The target was Immunity protein 74 from Bacteroidota, or possibly one domain of it. Its binding site spanned several strands and their adjoining loops, mixing nonpolar side chains with polar and charged ones.

Target sequence: MKVEYSILTPSTMKIIVDNKKEMYIQGEGTTEPKFYADIDSIKNWEPPYEQEPITENEKKEIISSIEKASKKGKIPIIFD

Starting antibody Fv: VH: QITLKESGPTLVKPTQTLTLTCTFSGFSLTTPPIDGSWIRQPPGKALEWLASIGRSDNKYYNPSLKSRLTVTKDTSKNQVVLTMTNMDPVDTATYYCARTDPRGVDYWGQGTLVTVSS VL: DIQMTQSPSSLSTSVGDRVTITCRASQDFNVAQAWYQQKPGKAPKLLIYDNSKLQSGVASRFSGSGSGTDFTFTISSLQPEDVATYFCQQLSDFTTTFGQGTKLEIK

Predicted complex (target, then binder):
């Protein structure tokens, strides 16, 4: 599973899986800086994949991948 | 129809404090609490971001102006307020409030020209 | 601290021409860029968000591309109504930076 992300606004992040499926999730940037991503906002893929469920294993893998990748970046991502 | 409207003085003397209010109206039924931003533009010049306030009341300021700026939000009045201290003629600009959402829907106020002169 | 270098600062070209404007960030914050159009006396209008996504109601001749630090905005075939100033915009440490703008005119 290839997971990429980008921060769009102080309250919104995009997640891309396998260069194909996208989702927008909610969160909050802080002045530390950090981005606290809302786990409960991980719900649905963007069209055309909105009917595909996000499994708990996929969700865990997405979270782990992003948290790990962001430790090396300028803005750590923390899911809560 | 979503609209943003700036209100406040249009003429300010040097050293005075500027206070601008942005009033939001016409919310989409699907739009959650929002990020508010203040941006200014001196006549004929580039846009300069001043401050933002997030949905959890986190505040972000332009580092070069941070000591002069305060942004606050009153959700009961649907307002975002900017305060800028120690105004100077170089601060003469059109001041905009703005809103963004995750899909790039961008709402700007019409802007208000604030002139700083003795 | 992030610097945004937008080029060119001005451009004069003909109706039907392809227009390219670039925006370079001094650092990669793994954030997306947006592009705005501003006509005289008006507030800016969002054209492109998330690097390459077209805002609703915006003509398909506008496009954006790029990632990391290098971003490009394109008008495939310039129209008379596209005369405006164009700005890129990006986050850094949850602060916002605009490019200095590109004034676009028709010969």
């Amino acid at each position: 599973m290839k997971v990429e992300y980008s921060i769009l606004t102080p309250s919104t992040m995009k997640i891309i899986v396998d260069n194909k499926k996208e989702m927008y999730i909610q969160g909050e940037g802080t002045t530390e800086p950090k981005f606290y991503a809302d786990i409960d906002s991980i719900k649905n893929w963007e069209p055309p994949y909105e009917q595909e469920p996000i499994t708990e294993n996929e969700k865990k893998e997405i979270i782990s991948s992003i948290e790990k990748a962001s430790k090396k970046g300028k803005i750590p991502i923390i899911f809560d | 129809q979503i609209t943003l409207k700036e209100s406040g003085p249009t003429l300010v003397k040097p050293t005075q404090t500027l206070t601008l209010t942005c009033t939001f109206s016409g919310f989409s039924l699907t739009t959650p609490p929002i990020d508010g931003s203040w941006i200014r533009q001196p006549p004929g010049k580039a846009l300069e971001w001043l401050a933002s306030i997030g949905r959890s009341d986190n505040k972000y300021y332009n580092p070069s102006l941070k000591s002069r700026l305060t942004v606050t939000k009153d959700t009961s009045k649907n307002q975002v307020v900017l305060t800028m201290t120690n105004m100077d003629p170089v601060d003469t600009a059109t001041y905009y409030c703005a809103r963004t959402d995750p899909r790039g829907v961008d709402y700007w106020g019409q802007g208000t020209l604030v002139t700083v002169s003795s | 601290d992030i610097q945004m270098t937008q080029s060119p600062s001005s451009l004069s070209t003909s109706v039907g021409d392809r227009v390219t404007i670039t925006c370079r960030a001094s650092q990669d914050f793994n954030v997306a860029q947006a592009w705005y159009q501003q006509k005289p006396g008006k507030a800016p209008k969002l054209l492109i968000y998330d690097n390459s996504k077209l805002q609703s109601g915006v003509a398909s001749r506008f496009s954006g591309s790029g990632s990391g630090t290098d971003f490009t905005f394109t008008i495939s075939s310039l129209q008379p109504e596209d005369v405006a100033t164009y700005f890129c915009q990006q986050l850094s440490d949850f602060t916002t930076t605009f490019g200095q703008g590109t004034k676009l005119e028709i010969k």

All structures and binding changes described here were predicted by computation, not observed in experiments. The prefixes H: and L: mark the binder's heavy and light chains, and unprefixed residues belong to the target. Numbering is sequential along each chain.

Initially, the heavy chain engaged the regions around Pro10 and Glu28, while the light chain lay against Ile7 and formed salt bridges with Lys14 and Glu22. Each mutant was made from, and compared with, the current lead, the best design up to that point.

## Mutant 1: L:A32M

The replacement L:A32M left predicted affinity about as it was. In CDR-L1, alanine had touched Leu8 and shared a backbone hydrogen bond with Ile7. Methionine kept only the Leu8 contact, and L:Asn30 lost its bonds to Tyr5 and Ile7, suggesting that this backbone pairing was dispensable. Alanine stayed.

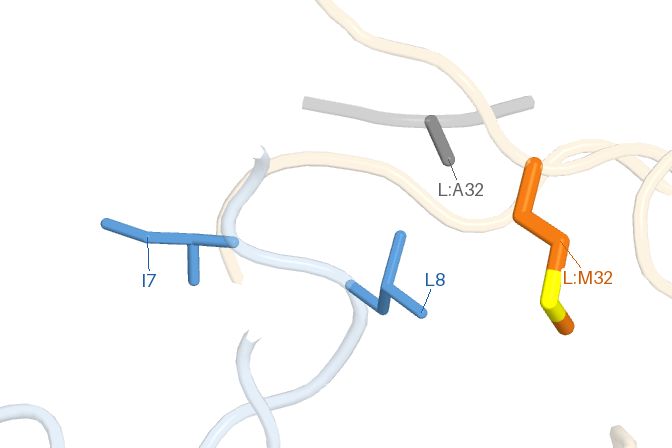
L:A32M beside Ile7 and Leu8, with the old side chain gray, the new one orange and target residues blue. Each close-up shows one of several predicted models, with close polar atoms joined by dashes; the description keeps to bonds found in a majority of the models.

## Mutant 2: H:G54T

For H:G54T, the prediction was greatly enhanced binding. Glycine at this CDR-H2 position had made no lasting target contact, whereas threonine packed against Pro10 and Glu28 and hydrogen-bonded to the latter. Its methyl and hydroxyl groups probably suited this pairing of a nonpolar ring and a carboxylate. Elsewhere, H:Tyr60 gained a hydrogen bond to the Thr30 backbone and L:Lys53 one to Tyr24, while H:Arg55 let go of Gln26 and Asp38. This mutant became the current lead.

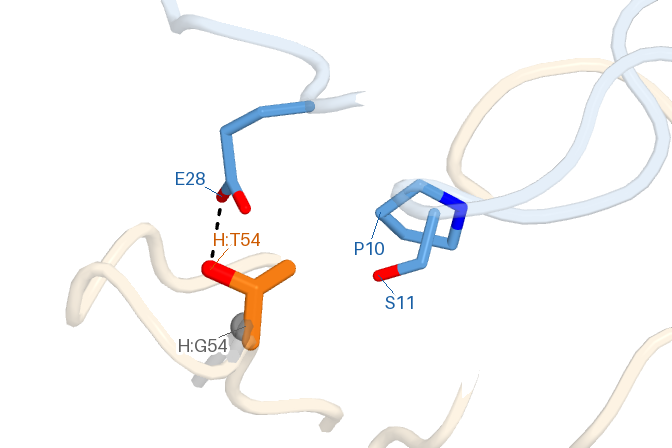
H:G54T with target residues Pro10, Ser11 and Glu28.

## Mutant 3: L:F94H

The L:F94H mutant lost a great deal of predicted affinity and was discarded. Phenylalanine in CDR-L3 had nestled among Ile7, Pro10, Gly29, Phe35 and Ile75. The mutant could not be placed reliably on the target, so its contacts were unknown. The smaller, more polar histidine ring was plausibly a poor match for this hydrophobic patch.

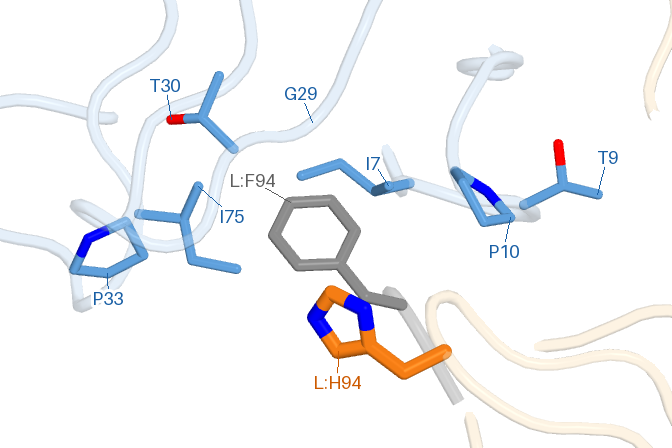
L:F94H among target residues including Ile7, Pro10, Gly29 and Ile75.

## Mutant 4: L:N30S

In the L:N30S mutant, modelled binding was about as strong as in the current lead. The CDR-L1 asparagine had bonded to Ser6 through its own backbone, whereas serine only grazed that residue. The hydrogen bond apparently contributed little, and the replacement was not kept.

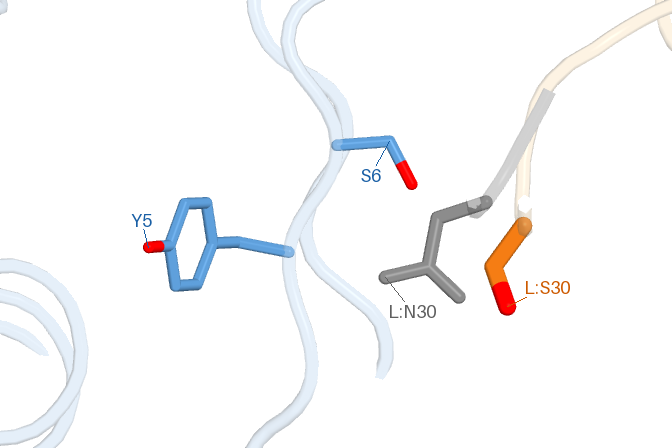
L:N30S beside target residues Tyr5 and Ser6.

## Mutant 5: H:P33G

Introduced into CDR-H1, H:P33G improved the computed affinity. Proline had rested against Ser11, while glycine only brushed Ser11, Thr12 and Gln26. Nearby H:Asp35, however, gained packing against Pro10. Removing the rigid proline may have let the loop settle more favorably. The replacement was carried forward.

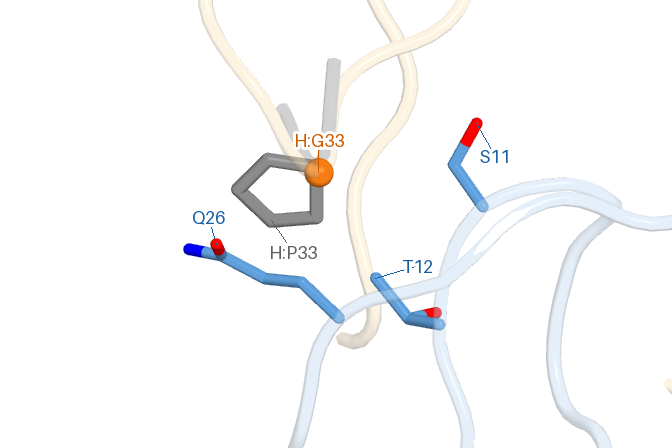
H:P33G with target residues Ser11, Thr12 and Gln26.

## Mutant 6: H:S56N

The replacement H:S56N left expected affinity essentially unchanged. Like serine at this CDR-H2 position, asparagine packed against Glu28 and hydrogen-bonded to it. One small hydrogen-bond donor seemed to stand in for another, and serine remained.

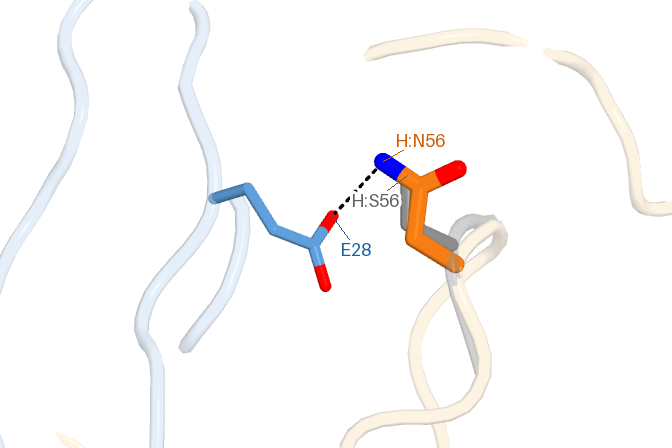
H:S56N beside the target's Glu28.

## Mutant 7: H:I34N

For H:I34N, the prediction was sharply reduced binding. Either CDR-H1 residue scarcely reached Ser11, so direct contacts did not explain the result. Among other shifts, L:Asp93 lost its backbone bond to Ile7, while H:Gly33 gained one to Gln26. Isoleucine, which was retained, may have supported the loop from within as polar asparagine could not.

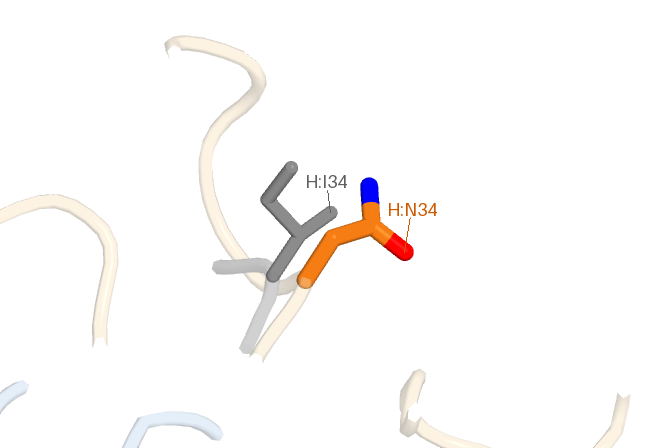
H:I34N, with no target residue near enough to be drawn.

## Mutant 8: H:P102N

The H:P102N mutant gained predicted affinity and became the current lead. Both proline and asparagine in CDR-H3 lay against Thr12 and Tyr24, so no new contact accounted for the gain. Relief of proline's backbone constraint was one possible cause.

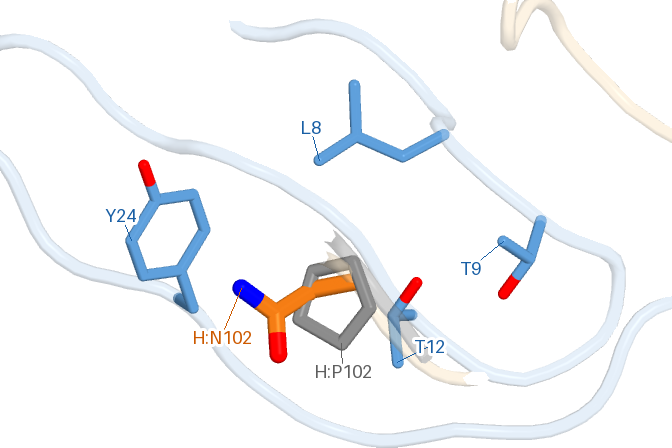
H:P102N with target residues Leu8, Thr9, Thr12 and Tyr24.

## Mutant 9: H:S56L

With H:S56L, computed binding roughly matched that of the current lead. Leucine preserved the packing against Glu28 but could not supply serine's hydrogen bond. New contacts of H:Asn58 with Gly29 and H:Tyr60 with Thr31 may have compensated, or the bond may have mattered little. Serine was kept.

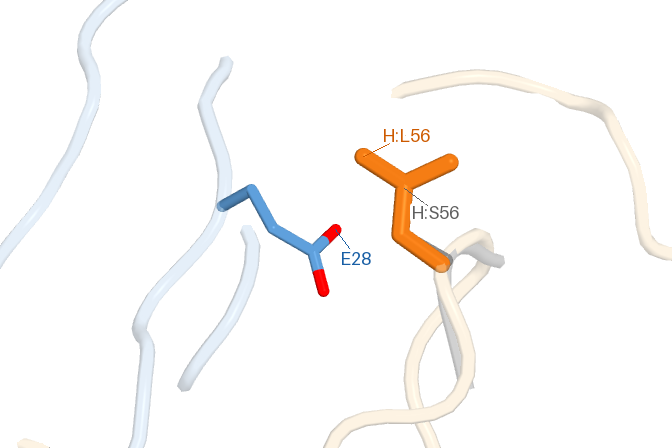
H:S56L beside the target's Glu28.

## Mutant 10: H:T100V

Placed in CDR-H3, H:T100V conserved the predicted affinity. Threonine had lacked a persistent target contact, while the similarly shaped but nonpolar valine packed against Thr9. That addition was apparently too modest to matter, and it was not adopted.

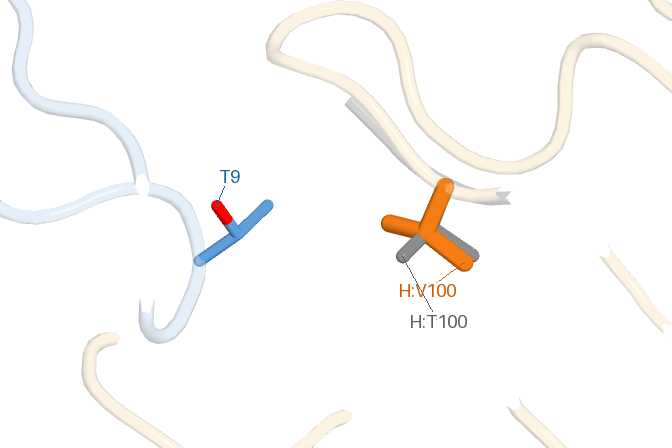
H:T100V beside the target's Thr9.

## Mutant 11: H:N102Y

The replacement H:N102Y left modelled affinity much the same. Tyrosine met Thr12 and Tyr24 just as asparagine had, its larger ring finding no further partner. This fitted the idea that removing proline had mattered more than the choice of successor. Asparagine stayed.

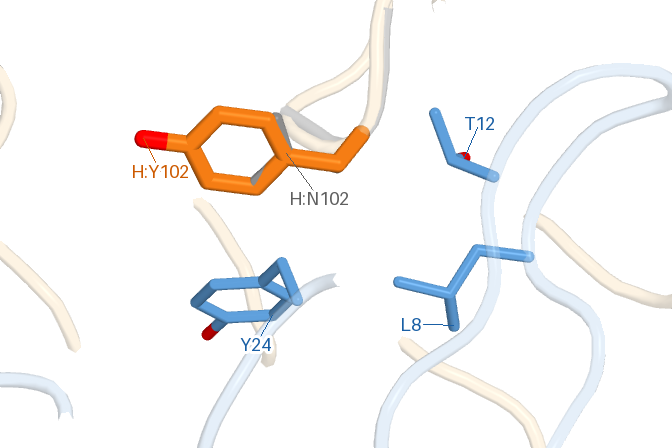
H:N102Y with target residues Leu8, Thr12 and Tyr24.

## Mutant 12: H:S56W

For H:S56W, the prediction was no appreciable effect on binding. Tryptophan leaned on Glu28 without serine's hydrogen bond. Tolerance of so large a ring suggested open space around this position. The current lead was unchanged.

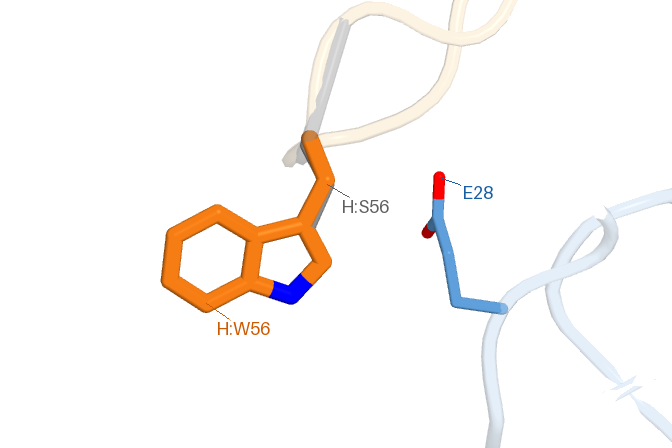
H:S56W beside the target's Glu28.

## Mutant 13: H:D35W

The H:D35W mutant suffered a large loss of predicted affinity and was set aside. Aspartate in CDR-H1 had touched Pro10 and hydrogen-bonded to Ser11, but tryptophan kept only the Pro10 contact. Both H:Thr54 and H:Tyr60 lost their packing against Pro10, suggesting that the bulky ring crowded them out. New contacts from H:Gly33 to Ser11, and from H:Tyr60 to Thr30 and Thr31, did not make up the difference.

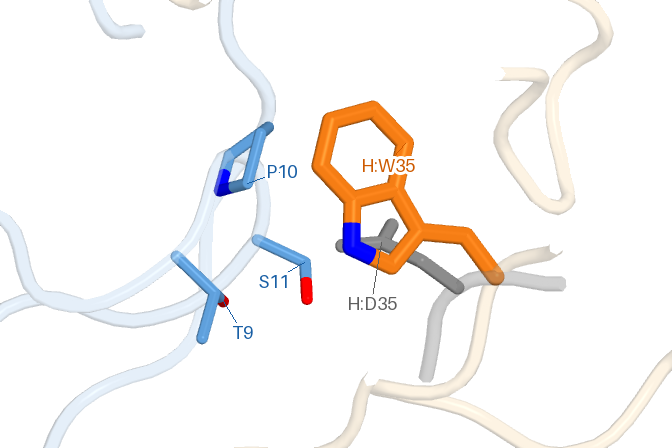
H:D35W with target residues Thr9, Pro10 and Ser11.

## Mutant 14: L:S92G

In the L:S92G mutant, binding was expected to be about as strong as in the current lead. The CDR-L3 serine had only skimmed Ile7 and Leu8, whereas glycine formed a backbone-to-backbone hydrogen bond with Leu8. The cost of ordering a more flexible loop may have offset that bond. Serine remained.

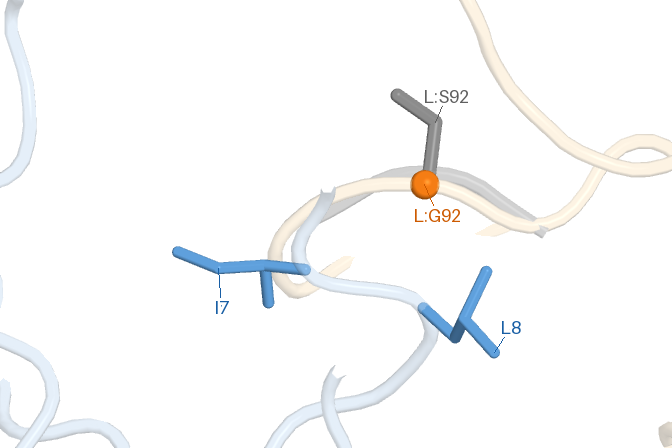
L:S92G beside target residues Ile7 and Leu8.

## Mutant 15: L:D50K

Introduced into CDR-L2, L:D50K compromised the predicted affinity. Aspartate had formed a salt bridge with Lys14 and a hydrogen bond with Tyr24, despite lying near the like-charged Glu22. Lysine lost both, although it still touched Tyr24 and now paired with Glu46. Neighboring L:Lys53 also lost its bonds to Glu22 and Tyr24. Charge reversal thus seemed to disrupt a network worth more than the new salt bridge, and aspartate was retained.

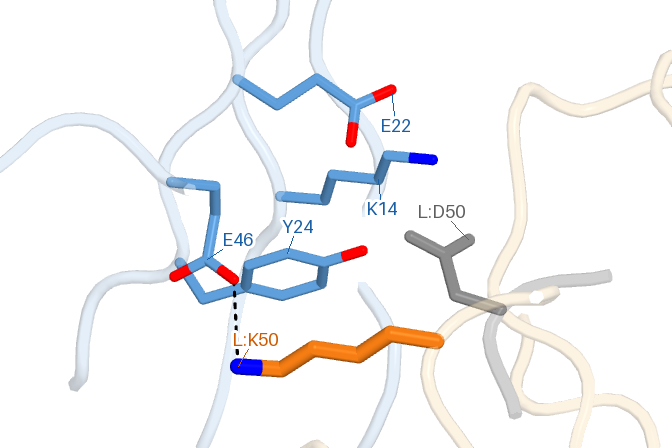
L:D50K with target residues Lys14, Glu22, Tyr24 and Glu46.

## Mutant 16: H:S56K

The replacement H:S56K left computed affinity about level and was not kept. Lysine packed against Glu28 but made neither serine's hydrogen bond nor a salt bridge, while H:Tyr60 gained contact with Thr31. Merely placing an opposite charge near Glu28 appeared to offer nothing.

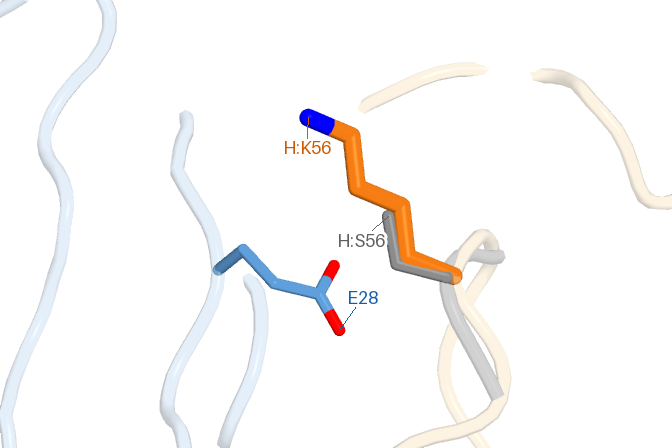
H:S56K beside the target's Glu28.

## What the predictions favored

The best design was mutant 8, which carried H:G54T, H:P33G and H:P102N. Its interface was modelled with confidence, and it was predicted to bind far better than the starting Fv.

Final sequence: VH: QITLKESGPTLVKPTQTLTLTCTFSGFSLTTPGIDGSWIRQPPGKALEWLASITRSDNKYYNPSLKSRLTVTKDTSKNQVVLTMTNMDPVDTATYYCARTDNRGVDYWGQGTLVTVSS VL: DIQMTQSPSSLSTSVGDRVTITCRASQDFNVAQAWYQQKPGKAPKLLIYDNSKLQSGVASRFSGSGSGTDFTFTISSLQPEDVATYFCQQLSDFTTTFGQGTKLEIK

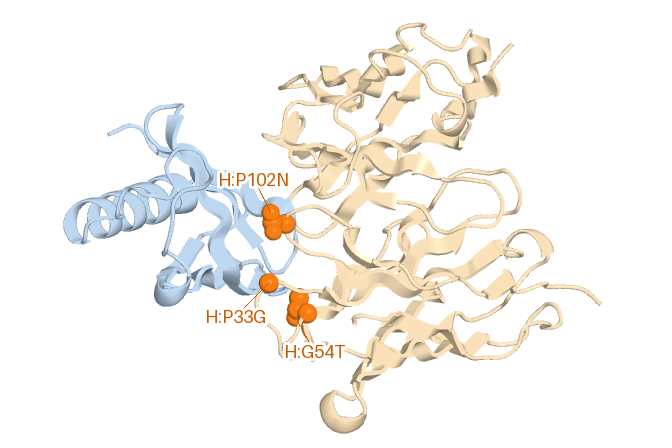
The whole final complex, with the target pale blue, the binder pale orange and side chains that differ from the start as orange spheres.

The predictions favored a binder that surrounded Pro10 with both chains. The light chain supplied a hydrophobic aromatic ring, L:Phe94, which also met Ile7 and Ile75. The heavy chain supplied H:Tyr60 and compact hydrogen-bonding residues, H:Thr54 for Glu28 and H:Asp35 for Ser11. Alongside these, acidic L:Asp50 and basic L:Lys53 complemented Lys14, Glu22 and Tyr24. Within the loops, hydrophobic H:Ile34 was preferred to asparagine, and H:Gly33 and H:Asn102 to proline, whereas H:Ser56 tolerated every replacement tried without benefit. The changes to avoid were added polarity at L:Phe94 or H:Ile34, a bulky ring at H:Asp35 and charge reversal at L:Asp50.